# Designing an antibody Fv against a DUF7662 protein

The target is a DUF7662 domain-containing protein from Caulobacterales.

Target sequence: MSKYDPLSGHLRRQRQDELELTFVEIERILGAMLPKSAALPQWWSNVTDPKTTHVQRKAWRDAGYDAFLLTGKDRVRFRRTVSSRPLSLKL

Starting heavy and light chains, each numbered sequentially: VH: EVQLQQSGAEVVRSGASVKLSCTASGFSITSFVIHWVKQRPEKGLEWIGWIDSSGNTNYVPKFQGKATMTADTSSNTAYLQLSSLTSEDTAVYYCNAYYLGTLENIEYWGQGTLVTVSA VL: DIVMTQSQKFMSTSVGDRVSITCKASQNVYRSLAWYQQKPGQSPKLMIYSASYRDTGVPDRFTGSGSGTDFTLTISNMQSEDLADYFCQQYSSQHYTFGAGTKLELK

Here is the predicted structure of the unmutated complex.
Amino acid sequence: MSKYDPLSGHLRRQRQDELELTFVEIERILGAMLPKSAALPQWWSNVTDPKTTHVQRKAWRDAGYDAFLLTGKDRVRFRRTVSSRPLSLKL
Amino acid sequence: EVQLQQSGAEVVRSGASVKLSCTASGFSITSFVIHWVKQRPEKGLEWIGWIDSSGNTNYVPKFQGKATMTADTSSNTAYLQLSSLTSEDTAVYYCNAYYLGTLENIEYWGQGTLVTVSA
Amino acid sequence: DIVMTQSQKFMSTSVGDRVSITCKASQNVYRSLAWYQQKPGQSPKLMIYSASYRDTGVPDRFTGSGSGTDFTLTISNMQSEDLADYFCQQYSSQHYTFGAGTKLELK
Repeated sequence: MSKYDPLSGHLRRQRQDELELTFVEIERILGAMLPKSAALPQWWSNVTDPKTTHVQRKAWRDAGYDAFLLTGKDRVRFRRTVSSRPLSLKL
Repeated sequence: EVQLQQSGAEVVRSGASVKLSCTASGFSITSFVIHWVKQRPEKGLEWIGWIDSSGNTNYVPKFQGKATMTADTSSNTAYLQLSSLTSEDTAVYYCNAYYLGTLENIEYWGQGTLVTVSA
Repeated sequence: DIVMTQSQKFMSTSVGDRVSITCKASQNVYRSLAWYQQKPGQSPKLMIYSASYRDTGVPDRFTGSGSGTDFTLTISNMQSEDLADYFCQQYSSQHYTFGAGTKLELK
């Protein structure tokens, strides 16, 4: 069980296409502190690189979200990915 | 053994350029963001910017045009080039590396490189 | 840029003392505040991050507190090896900035 599973679980329970969580809220969900590097956009990168150790991406990517650090605001915006919805569906 | 080894001290003429290196041992820079920091005794620590393993950079505006950061993942080395040197560029330059992977807070510092700009 | 102000440039202290070093940010940096220790001839060493969390191996006599704009590093039971320069550093914005430092000296 990954240490990131609580965040993935939280995001899977969300019905919104978009939500924001502060660093404190994310830490509370994880039961662990975010490292200093979480203030860098690269920590929240949505790109999957097979050579990377950025396994934390699975926490939001597996839940169908992209993460976007709101620099200088101590919070992250999670937006449901376009790939998690059929693009061909008519509304 | 984990370390960031920086290149040796430089004495360079005003108007010239210098290229400093920062080589990682015991880890791959591809899993880190590399930061560069300038230190002068009277001016304290100044953050220059960061570079990631994809080559993306972010510079503090005062260092735009002065500093150029590059990285070579094949040699596990980051570089800082300083151009059009003046006496204001005389300083110790540090590299440091921030791990991007886990919830663990991992940060490594190089030993610093003294750059002295002569007339 | 976010200006980090350490109003005390020097502090005289003795072994066993309780020392408090202050740092003020020009705007809200939330908890994205670190404290670095630096001894002559050495690179900076991270002591505290996220305002109050000790880095691995840092003695528990070092305590960070505060959020927003006002931050304090407290050293209880001061030891001779704690004599150093101490810098606060915000990492909330894309442009990290440091305080000018507070140098601890023996009385």

All structures and binding outcomes here are computed predictions, not laboratory measurements.

## Heavy CDR3 and the surrounding loops

Q: What is the verdict on heavy Gly101Ser with light Gln94Glu?

A: Unfavourable; predicted binding falls sharply. In the parent sequence, the best design so far, heavy Gly101 grazes target Thr53, His54 and Gln56, and light Gln94 rests against target Thr71. The new design has no reliable pose, so contacts cannot explain the fall.

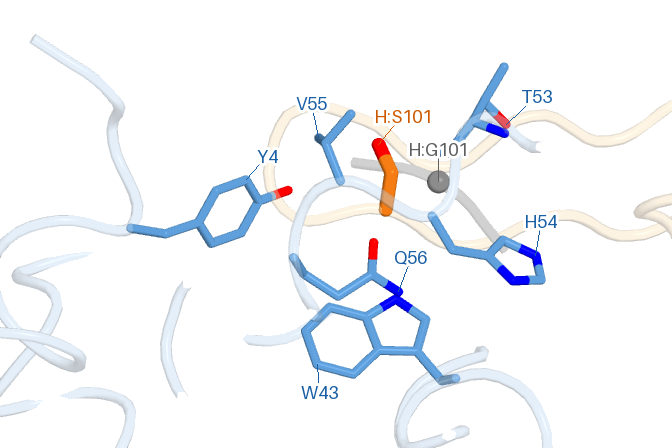
Heavy Gly101Ser is overlaid on the parent pose near target Thr53, His54 and Gln56, with the old residue gray, the new orange and the target blue. The close-ups each come from a single predicted structure, whose polar contacts are dashed; the text follows the consensus of the predictions, so the two can differ.

Q: Does heavy Ser54Asp with heavy Gly101Ser leave binding better or worse?

A: Far worse, by prediction. Heavy Ser54 has no lasting target contact to lose, yet the design cannot be placed confidently. The added charge and the serine at heavy 101 cannot be judged separately.

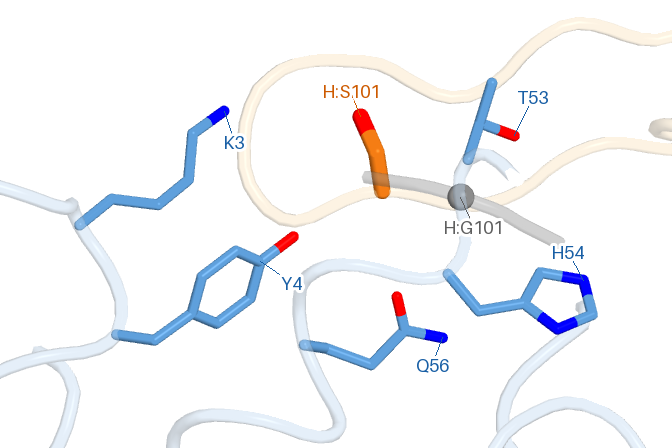
Heavy Gly101Ser is overlaid on the parent pose near target Tyr4, Thr53 and His54.

Q: Is heavy Leu100Ile with light Tyr91Pro a gain or a loss?

A: Seemingly a large loss in predicted binding. Heavy Leu100 lies against target Gln42 and His54, and light Tyr91 against target Lys36 and Ala39. No dependable pose remains. Isoleucine's branching near the backbone or proline's rigidity may spoil the fit.

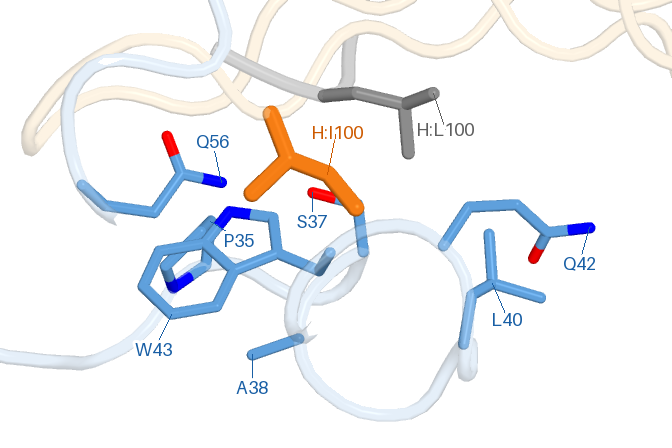
Heavy Leu100Ile is overlaid on the parent pose near target Gln42, Trp43 and Gln56.

Q: What verdict goes to heavy Val33Phe with heavy Leu100Asn?

A: Unfavourable; modelled binding drops steeply. Both original residues touch target Gln42, and the valine also meets target Leu40. The new pose is uncertain, but phenylalanine may crowd this patch, while asparagine offers less nonpolar surface.

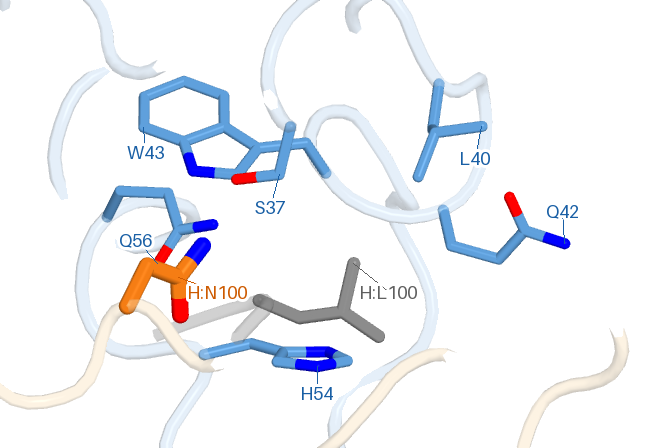
Heavy Leu100Asn is overlaid on the parent pose near target Leu40, Gln42 and Trp43.

Q: Is binding better or worse with heavy Tyr99Asp and heavy Gly101Ser?

A: Better, by prediction, and this becomes the parent sequence. Heavy Asp99 keeps the backbone hydrogen bond to target Ser37 but loses tyrosine's bond to target Thr53. Heavy Ser101 settles against target His54 and heavy Leu100 gains target Trp43, while light Gln94 loosens from target Thr71. The serine also appears in the earlier losses, so its value may depend on its companions.

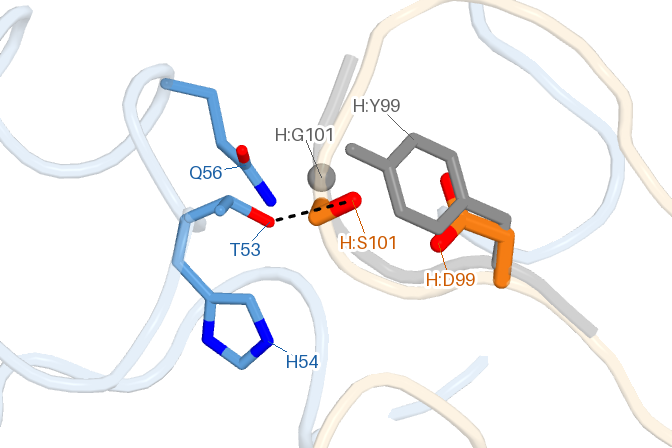
Heavy Tyr99Asp and Gly101Ser appear with target Thr53, His54 and Gln56.

## The light-chain face and heavy position 100

Q: Would you call light Ser32Pro with light Ser92Asn a gain or a loss?

A: Seemingly neither; predicted binding is a wash, and the parent sequence stays. Light Pro32, like the serine, only brushes target Asp74. Light Asn92 keeps the backbone bond to target Gly72 and adds a side-chain bond there, without evident benefit.

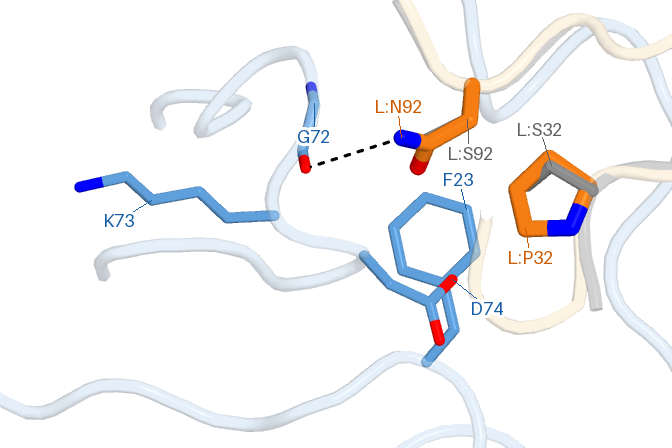
Light Ser32Pro and Ser92Asn appear with target Phe23, Gly72 and Asp74.

Q: How would you judge heavy Leu100Trp with heavy Ser101Leu?

A: Unfavourable; computed binding goes far down. Heavy Leu100 fits against target Gln42 and Trp43, and heavy Ser101 against target His54. The bulkier pair yields no trustworthy pose, perhaps for lack of room.

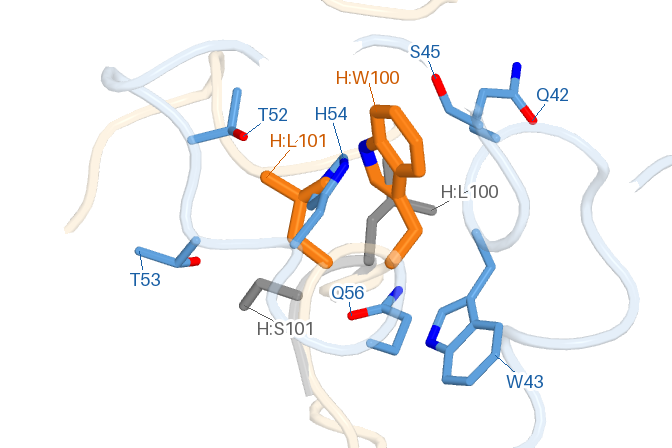
Heavy Leu100Trp and Ser101Leu are overlaid on the parent pose near target Gln42, Trp43 and His54.

Q: Does light Tyr49Leu with light Ser92Asn bind better or worse than the parent sequence?

A: Much worse, as modelled. Light Tyr49, in the framework, covers target Pro35 and Lys36; leucine reaches only the lysine. Light Asn92 touches target Gly72 without the backbone bond, and heavy Asp52 loses target Gln42. Since the asparagine is tolerated earlier, the missing ring is the likelier cause, though unproven.

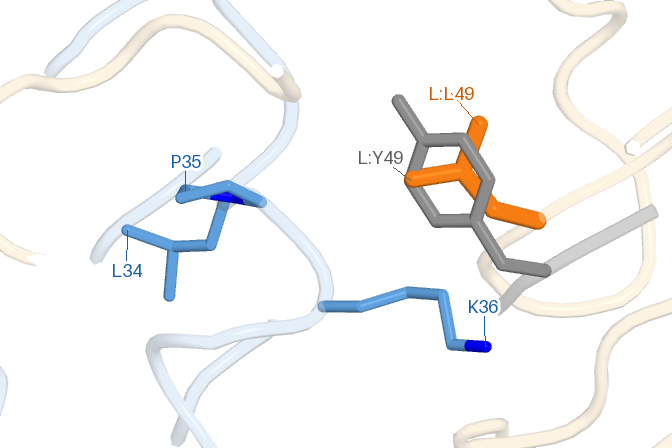
Light Tyr49Leu appears with target Leu34, Pro35 and Lys36.

Q: Is light Ser50Arg with light Tyr91Asp a gain or a loss?

A: Seemingly neither; predicted binding is level, and the parent sequence stays. Light Ser50 skims target Met33 and Leu34, whereas arginine forms salt bridges with target Glu27 and Asp74. Light Asp91 keeps tyrosine's contacts and pairs with target Lys36. However, light Arg31 loses target Glu27, and light Tyr36 its bond to target Lys36, so the new charges may merely replace existing partners.

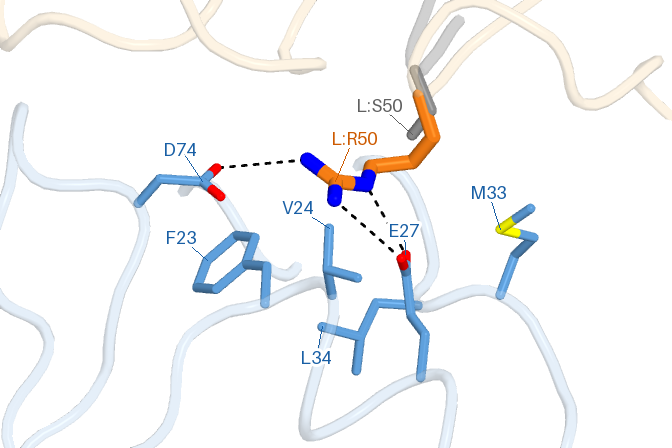
Light Ser50Arg appears with target Phe23, Glu27 and Asp74.

Q: What is the verdict on light Tyr30Leu with light Tyr91Gln?

A: Unfavourable; expected binding plunges. Light Tyr30 lies along target Lys73 and Asp74, and light Tyr91 along target Lys36 and Ala39. No convincing pose survives, possibly because flat rings suit the long hydrocarbon stems of these lysines.

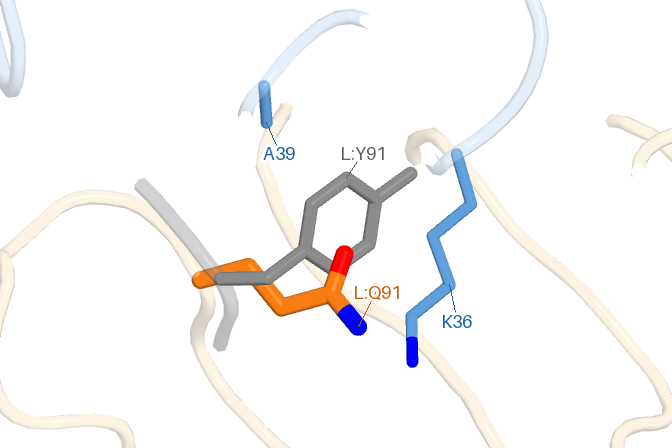
Light Tyr91Gln is overlaid on the parent pose near target Lys36 and Ala39.

Q: Does light Tyr49Gln with light Tyr91Gln leave binding better or worse?

A: Far worse, by prediction. Both tyrosines touch target Lys36, and flexible, neutral glutamines may enclose it poorly. With no settled pose, that remains an inference.

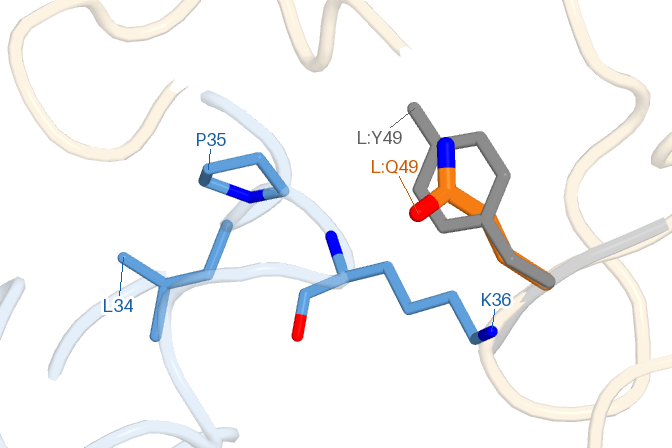
Light Tyr49Gln is overlaid on the parent pose near target Leu34, Pro35 and Lys36.

Q: Would you call heavy Leu100Gln with light Ser32Arg a gain or a loss?

A: Seemingly a large loss in modelled binding. Heavy Gln100 trades leucine's contact with target Gln42 for hydrogen bonds to target Trp43 and His54. Light Arg32 turns a glancing contact into salt bridges with target Glu27 and Asp74. Meanwhile, heavy Val33 leaves target Leu40 and Gln42, and heavy Asn105 leaves target Pro35. The lost packing may outweigh the polar gains.

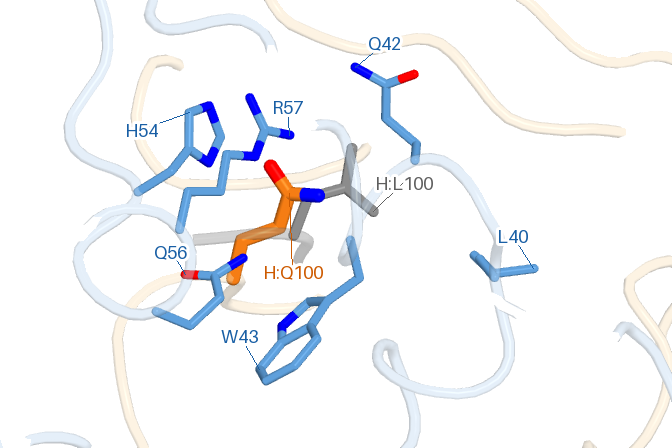
Heavy Leu100Gln appears with target Gln42, Trp43 and His54.

## Along heavy CDR3 and the outlying contacts

Q: What verdict goes to heavy Tyr98Asp with heavy Glu104Asp?

A: Favourable; predicted binding goes up, and both substitutions join the parent sequence. Heavy Asp98 gives up tyrosine's hydrogen bond to target Lys36 and its close fit against that lysine and target Leu40. Heavy Glu104 only grazes target Pro35, whereas the shorter aspartate forms a salt bridge with target Lys3. That pairing may help, but neither substitution is tested alone.

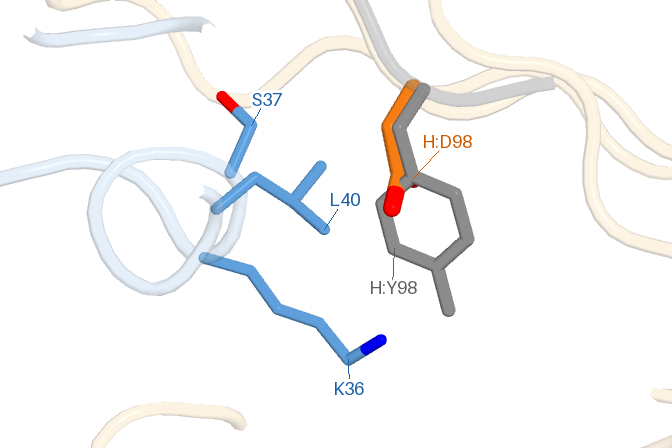
Heavy Tyr98Asp appears with target Lys36, Ser37 and Leu40.

Q: Is binding better or worse with heavy Asp52Asn and light Arg31Ile?

A: Much worse, as computed. Heavy Asp52 hydrogen-bonds to target Gln42, which asparagine hardly reaches. Light Arg31 leans on target Val24 and pairs with target Glu27, a charge isoleucine cannot complement. Heavy CDR3 also loses contacts with target Trp43. Either substitution could be responsible.

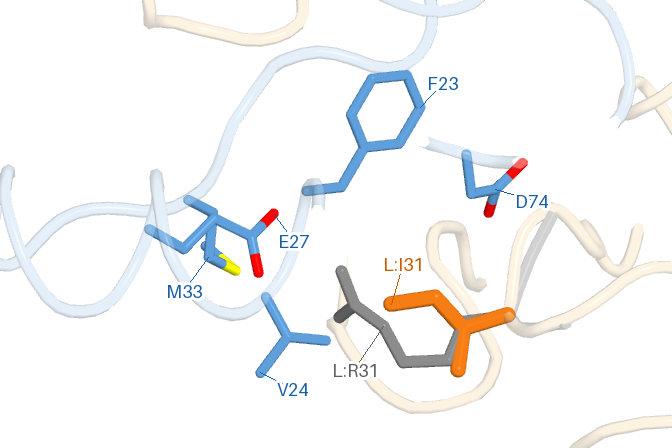
Light Arg31Ile appears with target Val24, Glu27 and Asp74.

Q: Is heavy Asp99Pro with heavy Asp104Pro a gain or a loss?

A: Seemingly a large loss in predicted binding. Heavy Pro99 loses the backbone bond to target Ser37, and heavy Pro104 swaps the salt bridge with target Lys3 for contact with target Pro35. The loop's backbone bonds to target Tyr4, Trp43 and Gln56 also vanish. Proline is rigid and lacks an amide hydrogen, so the pair probably distorts the loop.

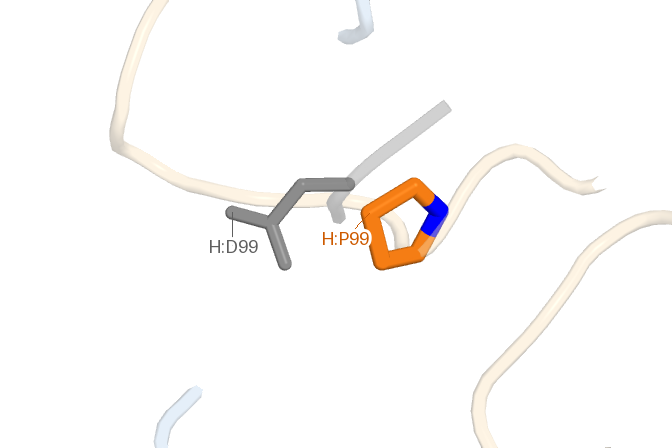
Heavy Asp99Pro appears with no target residue near enough to draw.

Q: How would you judge heavy Thr102Gly with light Gln94Glu?

A: Favourable; modelled binding rises, and both substitutions are kept. The backbone bond at heavy 102 moves from target Trp43 to Tyr4, while heavy Leu103 loses its own bond to that tyrosine. Heavy Ser101 gains a backbone bond with target Val55, and light Tyr53 bonds to target Glu27. Light Glu94, like the glutamine, only skims target Thr71. Glycine's flexibility may let the loop reseat, though its effect is not isolated.

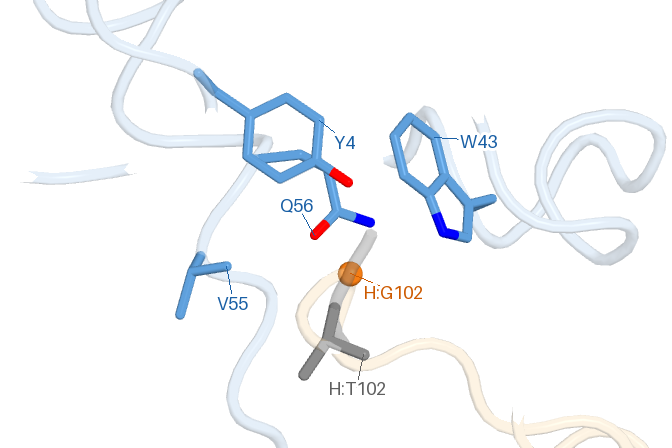
Heavy Thr102Gly appears with target Tyr4, Trp43 and Val55.

## The whole interface

This last design is the best overall, predicted to bind far better than the start. It carries heavy Tyr98Asp, Tyr99Asp, Gly101Ser, Thr102Gly and Glu104Asp, plus light Gln94Glu.

Final sequence: VH: EVQLQQSGAEVVRSGASVKLSCTASGFSITSFVIHWVKQRPEKGLEWIGWIDSSGNTNYVPKFQGKATMTADTSSNTAYLQLSSLTSEDTAVYYCNADDLSGLDNIEYWGQGTLVTVSA VL: DIVMTQSQKFMSTSVGDRVSITCKASQNVYRSLAWYQQKPGQSPKLMIYSASYRDTGVPDRFTGSGSGTDFTLTISNMQSEDLADYFCQQYSSEHYTFGAGTKLELK

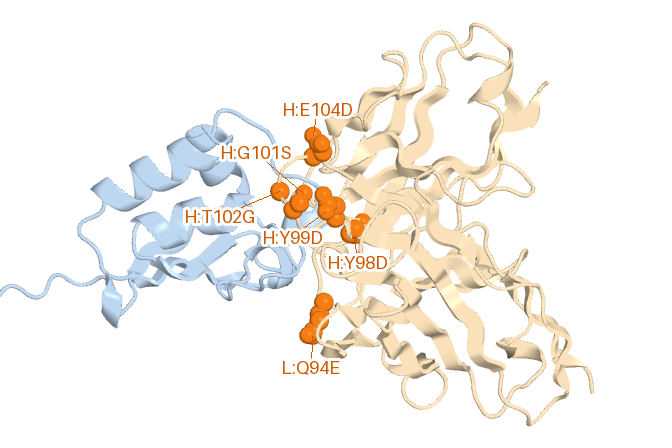
The final complex shows the target in pale blue, the binder in pale orange and the substituted side chains as orange spheres.

The predictions favour a heavy CDR3 whose backbone can bond to target Tyr4, Ser37, Val55 and Gln56. That loop fares best with aspartates at 98, 99 and 104, small residues at 101 and 102, and leucine at 100 against target Gln42, Trp43 and His54. Nearby, they favour keeping compact heavy Val33, aromatic heavy Trp50 and acidic heavy Asp52 around target Gln42.

They also favour enclosing target Lys36 with the rings of light Tyr49 and Tyr91, hydrogen bonds from light Tyr36 and Gln89, and the charge of heavy Glu107. Aspartate at light 91 is tolerated alongside light Arg50. Light Tyr30 suits target Lys73 and Asp74, and positive light Arg31 suits target Glu27.

Because the substitutions come in pairs, these preferences are inferred. The predictions argue against prolines in heavy CDR3, extra bulk at heavy 100 and 101, and new polar contacts that come at the cost of existing packing.